Designing a minibinder against an AprI/Inh family metalloprotease inhibitor

The target is an AprI/Inh family metalloprotease inhibitor from Alphaproteobacteria, possibly a single domain of it.

Target sequence: MKRLVLAFLAIATPAMAADKLAPPSKVQTMWGDVAVMNAKDEDPCSVTLFDDKVPGGYRITQYDGCDKAYPVMAKVKAWRVYTDGQMSFADSKGKDLIRFKGKEYHYFAIKKVDGIAKIYSAQEVAE

Starting binder: DLFLIALWVLIKRAKQDLKEDLSDEQIERIIKRLEKILEKIKNDEEYKEAYKQFQKILEKFKKKQ

A model of the two together, with the target as the first chain:
């Protein structure tokens, strides 16, 4: 007497729509010099966001102390913007390492990584 | 104070730009930007140190012309 065990493993792999990248002009207010900050606005480190293409997105340069303050920044090789207006810092393969939402000069980490809570554009001061 | 943080970011960038081999057009754009920043913060006691730093940097760029 054998029981037929029909195990239907319906693993519904979520069909994730690929996030669509937008041109850097979507976040023009974030071009140039940007502070990377924790939730208390302490340990400012700075990056520069450029609009030239590099592997993984657009060119980002970092100044001394970013990777010491925030270890994930050692892996950051590019920045990007998505059609929904969110920004990310990514590795050279385009994998998001941290993602931000916001508007104009002020973007906030959706999920903190290494204590990074905000990015703030110095453009607000400069013009 | 986010404004002060932004000033520090811009000072750090301007010091790095002094080390770069820049075209005359790039230098002129930097000078104009520094002059705008100096005008915004002049006579503000809270930003007096930043003002001094920007002024020293501006003088160095003008010598590169």
């Amino acid at each position: 007497m054998k029981r037929l065990v029909l195990a239907f493993l319906a693993i519904a792999t979520p069909a994730m729509a690929a996030d669509k990248l937008a041109p850097p002009s979507k976040v023009q207010t974030m071009w140039g010099d940007v502070a990377v900050m924790n939730a208390k606005d302490e340990d400012p480190c700075s990056v520069t966001l450029f609009d030239d293409k590099v592997p993984g997105g657009y060119r980002i340069t970092q100044y001394d102390g970013c990777d010491k303050a925030y270890p994930v920044m050692a892996k950051v090789k590019a920045w990007r913007v998505y059609t929904d207006g969110q920004m990310s810092f990514a590795d050279s393969k385009g994998k998001d390492l941290i993602r931000f939402k916001g508007k104009e000069y002020h973007y906030f980490a959706i999920k903190k990584v290494d204590g990074i809570a905000k990015i703030y554009s110095a453009q607000e001061v400069a013009e | 104070d986010l404004f002060l943080i932004a000033l520090w970011v811009l000072i750090k960038r301007a010091k790095q730009d002094l080390k770069e081999d820049l075209s005359d057009e790039q230098i002129e754009r930097i000078i104009k930007r520094l002059e705008k920043i100096l005008e915004k913060i002049k006579n503000d006691e809270e930003y007096k140190e930043a003002y001094k730093q920007f002024q020293k940097i501006l003088e160095k760029f003008k010598k590169k012309q």

Every structure and binding outcome here is computed, not measured.

Q: In round 1, what does K48H do in the binder's third helix?

A: Predicted binding is essentially unchanged. Neither the lysine nor the histidine version can be placed reliably on the target, so there are no contacts to compare. The starting design remains the incumbent, the best design so far.

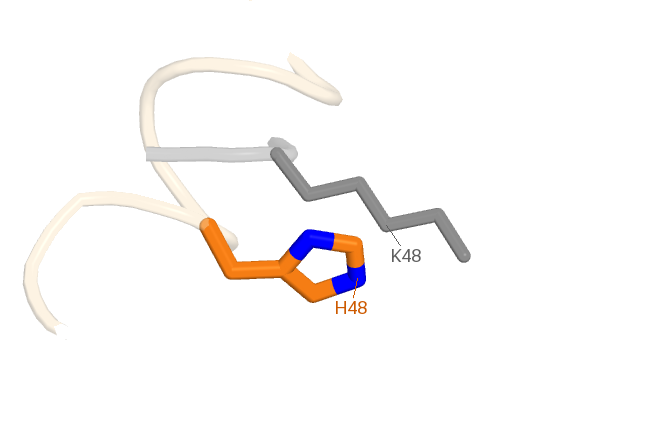
K48H has no target residue near enough to draw; close-ups show old side chains in gray, new ones in orange and target residues in blue. These views use one predicted model apiece and draw its polar contacts as dashes; the text counts only contacts that most of the models share.

Q: Round 2 tries E46K in a binder loop. What happens?

A: Computed binding stays about level. Reversing this charge leaves the binder's placement uncertain, and the mutation is not kept.

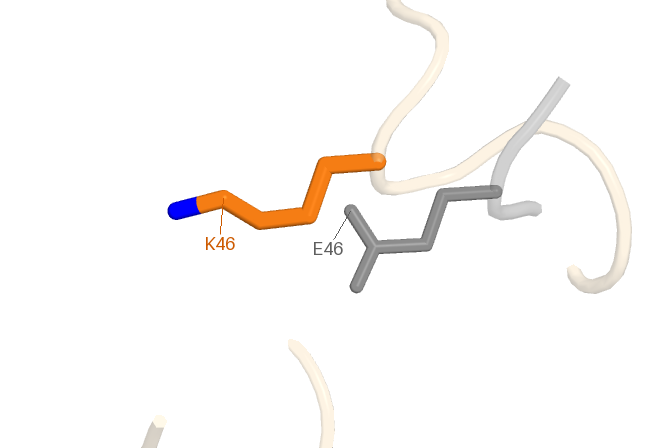
E46K, with no target residue within drawing range.

Q: How do L2F and K12L, both in the first helix, fare in round 3?

A: The pair is predicted to bind more weakly and is dropped. It adds an aromatic ring and trades a charge for a hydrophobic side chain, but without a dependable model of the complex, the cause is unknown.

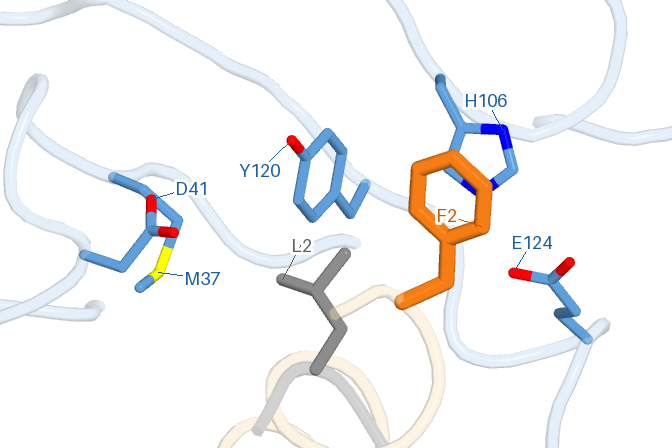
L2F beside target Met37, His106 and Tyr120.

Q: What about F3L and R13I, in the same helix, in round 4?

A: Predicted binding is reduced, so the incumbent stays. The binder gives up a ring and a positive charge, and no trustworthy contacts show which loss matters.

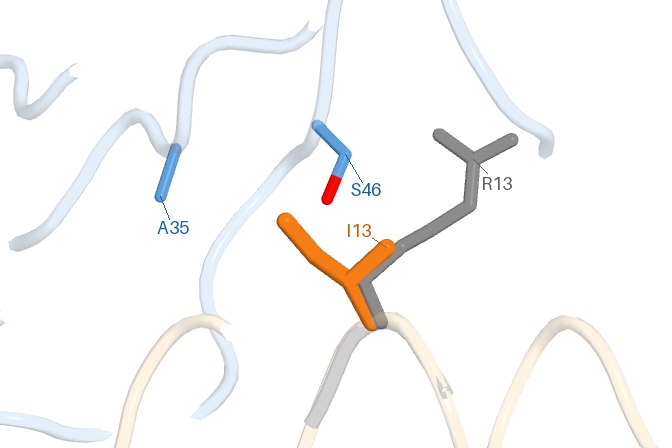
R13I near target Ala35 and Ser46, with the old binder overlaid on the new pose.

Q: Round 5 combines A6F in the first helix with R33I in the second. What follows?

A: Computed binding goes down, and both are discarded. One adds considerable bulk and the other removes a charge, but the binding mode remains unresolved.

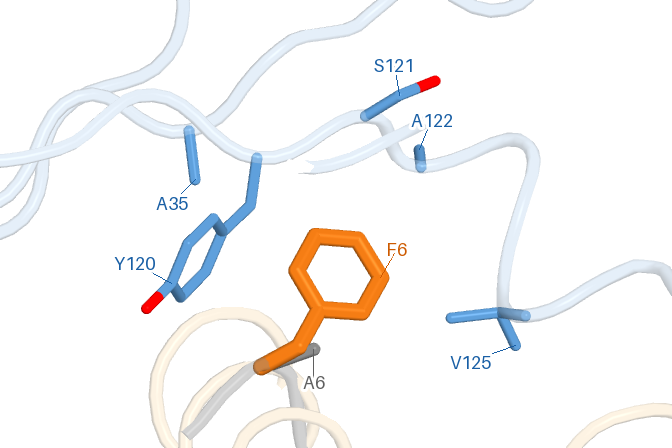
A6F near target Tyr120, Ala122 and Val125, with the old binder overlaid on the new pose.

Q: Where do L2F, F3T, L10A and I37L leave the design in round 6?

A: It comes out behind in the prediction, and the incumbent holds. Binder Phe3 and Leu10 both shrink, which could cost hydrophobic surface on the first helix, though no reliable complex supports that inference.

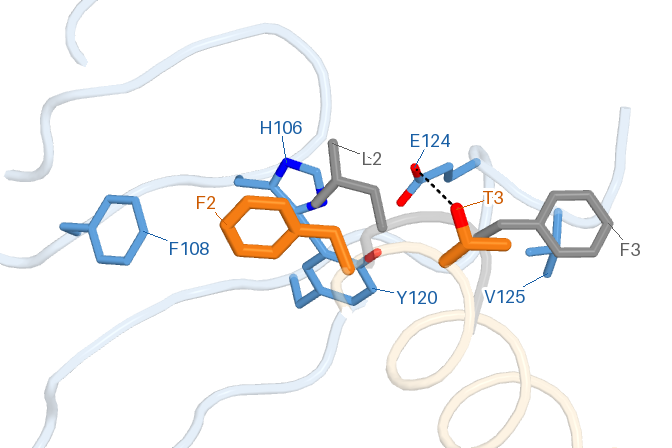
L2F and F3T near target His106, Tyr120 and Val125, with the old binder overlaid on the new pose.

Q: Round 7 brings L7F, K12V, R13H and K40V. What is their effect?

A: Predicted binding is weaker, and none is kept. Three positively charged side chains in the first two helices are replaced at once, and the uncertain placement leaves their roles unclear.

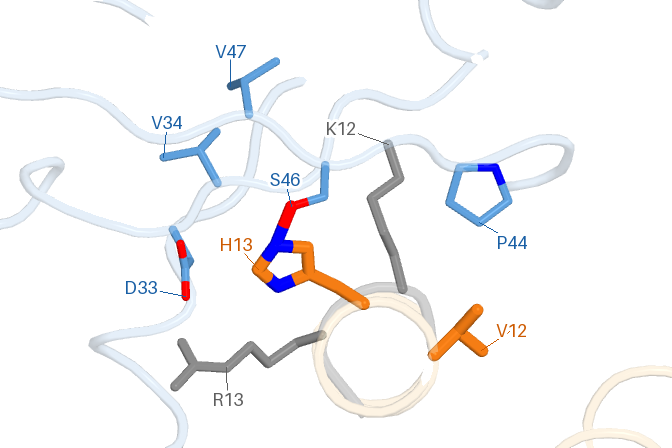
R13H and K12V near target Asp33, Pro44 and Ser46, with the old binder overlaid on the new pose.

Q: And L2I, K12S, K36V and I37F in round 8?

A: This variant is predicted to bind more weakly and is set aside. Two lysines go and the second helix gains a ring, but there is no settled interface to explain the result.

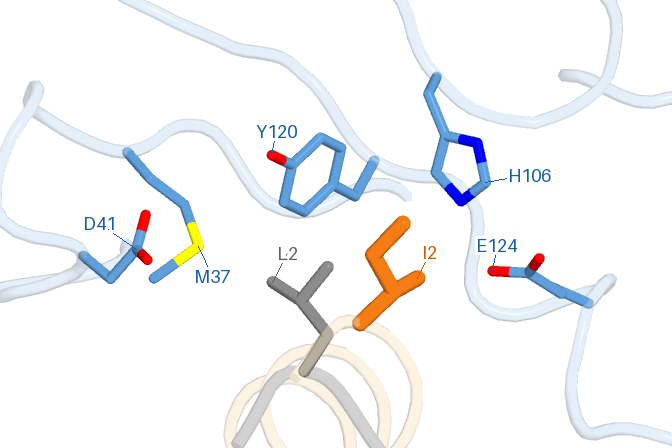
L2I beside target Met37, His106 and Tyr120.

Q: What does V9A do alone in round 9?

A: Computed binding falls, so binder Val9 stays. Alanine lacks valine's two branching methyl groups, which suggests that this bulk on the first helix is useful, although neither version docks convincingly.

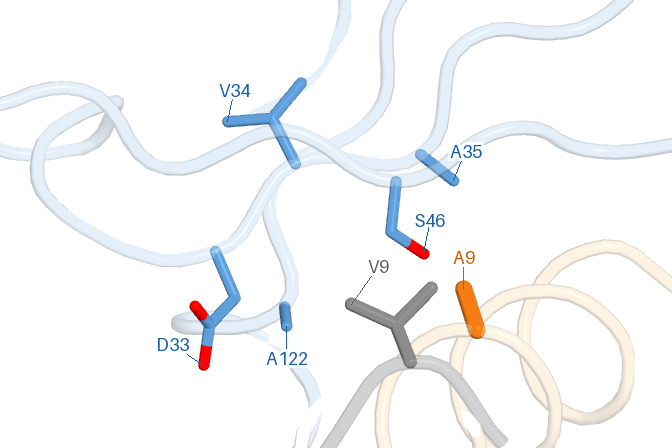
V9A among target Asp33, Val34, Ala35, Ser46 and Ala122.

Q: Round 10 pairs L2V with A6V. How do they compare?

A: They come out behind the starting design in the prediction and are dropped. One hydrophobic side chain shrinks while another a helical turn away grows. Valine favors helices less than either original residue, a possible cost that the uncertain models cannot confirm.

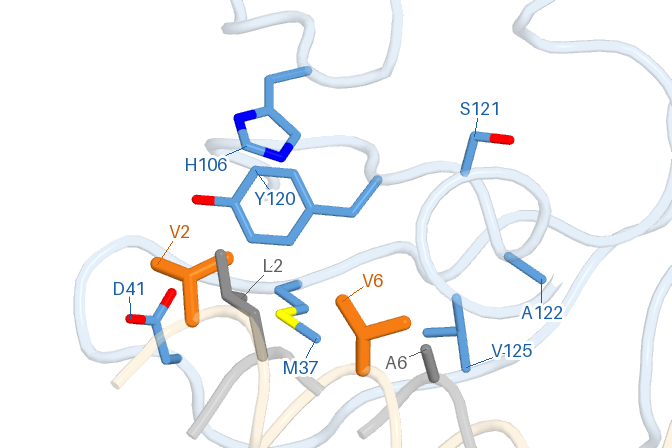
A6V and L2V near target Met37, Tyr120, Ala122 and Val125.

Q: What comes of K12E, in the first helix, in round 11?

A: Predicted binding is improved, and this design becomes the incumbent. The binder now has a credible position on the target, with its Glu12 just grazing target Ser46. So light a contact does not explain the gain. The charge reversal may instead help the helix settle into place.

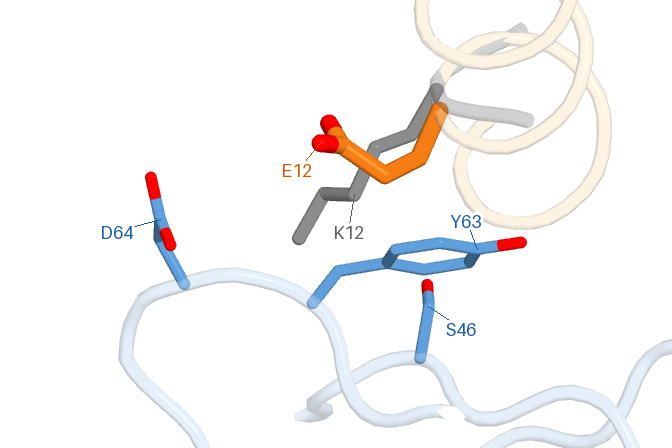
K12E near target Ser46, Tyr63 and Asp64.

Q: Round 12 adds Q16Y in the first helix and K36R in the second. What changes?

A: Predicted binding is much stronger, and both are carried forward. Binder Gln16 rested against target Tyr63. Tyr16 keeps that contact, extends to target Thr61 and forms a hydrogen bond with target Arg59. A broad ring tipped with a hydroxyl suits such a mixed aromatic and polar patch. Binder position 36 has no persistent target contact before or after, so the tyrosine is the likelier contributor, though it is not tested alone.

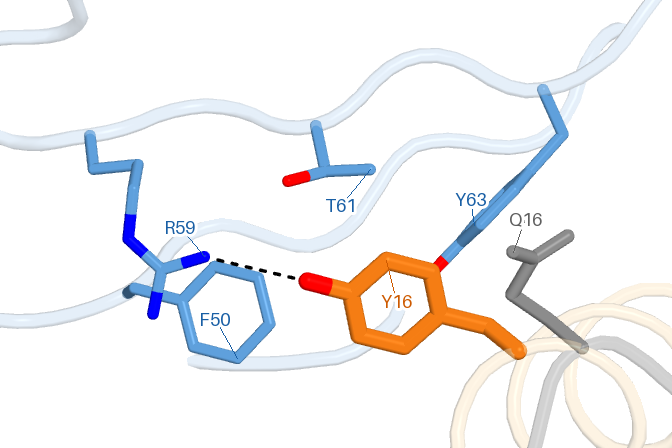
Q16Y with target Phe50, Arg59, Thr61 and Tyr63.

Q: How does round 13 go, with R33K, L38I and E39N in the second helix and E59A in the third?

A: The design is predicted to bind more tightly and takes over as incumbent. Binder Lys33 preserves the salt bridge that arginine made with target Asp33. The other three positions make no lasting contact with the target in either version, so the contacts do not account for the gain. Removing two negative charges might help near that aspartate, but no single mutation can be credited.

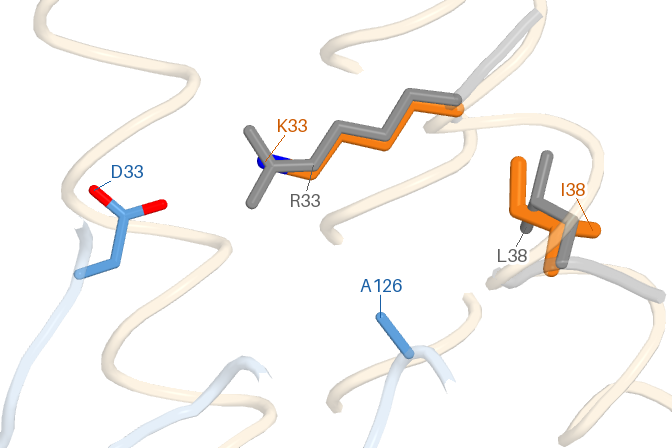
R33K and L38I, with target Asp33 and Ala126.

Q: Round 14 tests L10R and R13S in the first helix. What results?

A: Computed binding goes down sharply, and the incumbent stays. Binder Leu10 lay against target Asp33 and Ala122, while binder Arg13 contacted target Thr48 and Phe50 and formed a salt bridge with target Asp33. The variant can no longer be placed reliably. Serine is probably too short to replace arginine, and a new positive charge at position 10 does not appear to compensate.

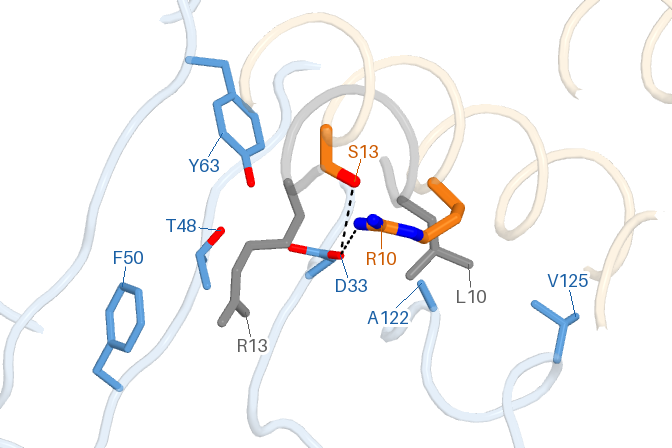
R13S and L10R near target Asp33, Thr48, Phe50 and Ala122.

Q: What does R13M do by itself in round 15?

A: Predicted binding is far weaker, so binder Arg13 is retained. With methionine, the model again loses its well-defined binding mode. Methionine is long and flexible but uncharged, so it cannot form the salt bridge with target Asp33. This suggests that the position needs arginine's charged tip as well as its reach.

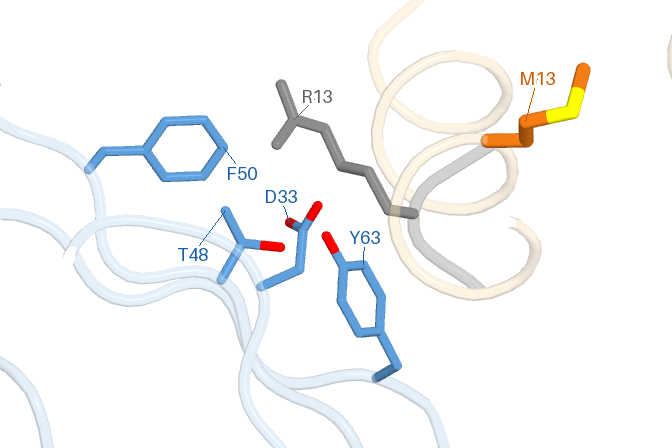
R13M near target Asp33, Thr48, Phe50 and Tyr63, with the variant overlaid on the earlier design's pose.

Q: Round 16 introduces L10I and E12V, also in the first helix. How do they do?

A: They come out far behind in the prediction and are dropped. Binder Ile10 still meets target Ala122 but loses leucine's contact with target Asp33. Binder Val12 touches target Ser46 and Tyr63, as Glu12 does in the incumbent.

Elsewhere, binder Val9 separates from target Ala122, Arg13 from target Thr48 and Tyr16 from target Phe50. Tyr16 gains hydrogen bonds to the side chain and backbone of target Asp64, apparently too little to compensate. Both new residues branch close to the backbone and may shift how the helix sits, but their effects cannot be separated.

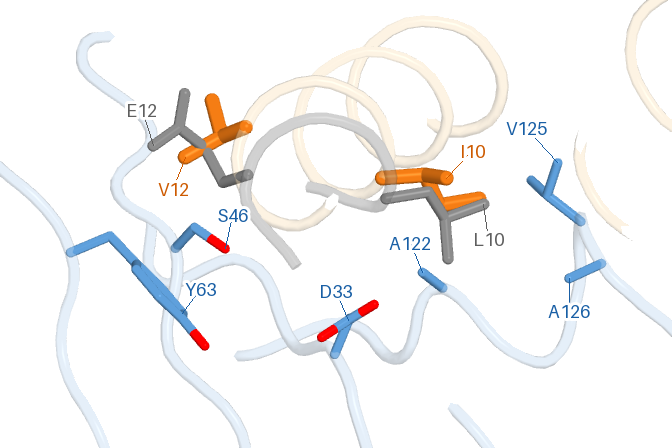
L10I and E12V with target Asp33, Ser46, Tyr63 and Ala122.

Q: In round 17, E12K, Y16Q and N39E restore starting residues, and K60E changes the third helix. What happens?

A: Predicted binding is greatly reduced, and the incumbent stands. Binder Lys12 only brushes target Pro44 and Tyr63, where glutamate sat against Ser46 and Tyr63. Binder Gln16 keeps target Tyr63 but loses Phe50, Thr61 and the hydrogen bond to Arg59. Binder Val9 leaves target Val34 and Ala122, and binder Arg13 exchanges target Thr48 for Tyr63. Positions 39 and 60 make no sustained target contact, so the reversals at 12 and 16 are the likely causes, consistent with rounds 11 and 12.

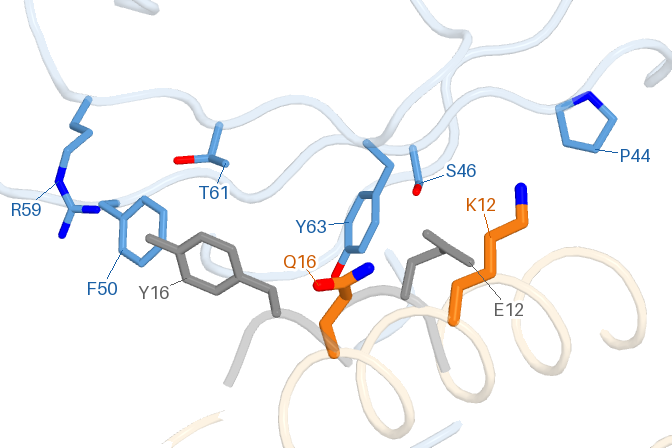
Y16Q and E12K with target Ser46, Phe50, Arg59, Thr61 and Tyr63.

Q: Which design is best overall?

A: The round 13 design, carrying K12E, Q16Y, R33K, K36R, L38I, E39N and E59A. It is predicted to bind far more tightly than the start, and its interface is modelled with confidence.

Final binder: DLFLIALWVLIERAKYDLKEDLSDEQIERIIKKLERIINKIKNDEEYKEAYKQFQKILAKFKKKQ

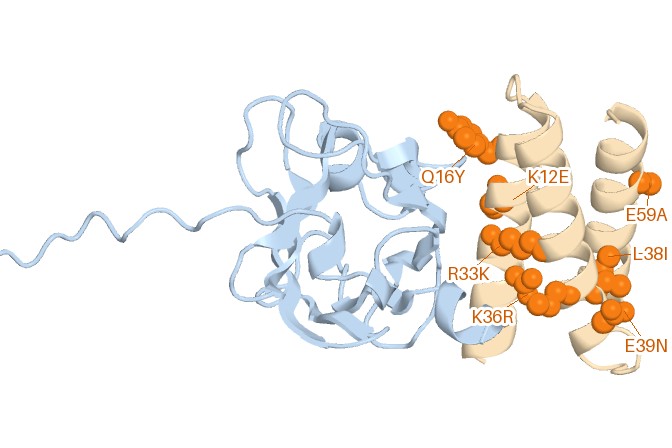
The final complex, with the target in pale blue, the binder in pale orange and side chains that differ from the start as orange spheres.

Q: What does this target want from a binder?

A: The predictions favor a first helix that begins with a hydrophobic face. Binder Leu2, Ile5 and Trp8 together cover target Met37, Pro44 and Tyr120. Binder Phe3, Ala6 and Leu10 meet the target helix at Ala122 and Val125. Binder Val9 fits between that helix and target strand residues Asp33, Val34, Ala35 and Ser46.

Further along, they favor glutamate at 12 beside target Ser46 and Tyr63, arginine at 13 paired with target Asp33, and tyrosine at 16 against target Phe50, Thr61 and Tyr63, hydrogen bonding to Arg59. From the second helix, binder Lys33 offers target Asp33 another positive charge, and binder Lys40 donates hydrogen bonds to the backbone of target Val125 and Glu127.

The predictions most clearly disfavor replacing Arg13 with an uncharged residue, shrinking Val9 or keeping lysine at 12. Changing Leu10 or giving up Tyr16 also looks costly, though that evidence comes only from combined mutations.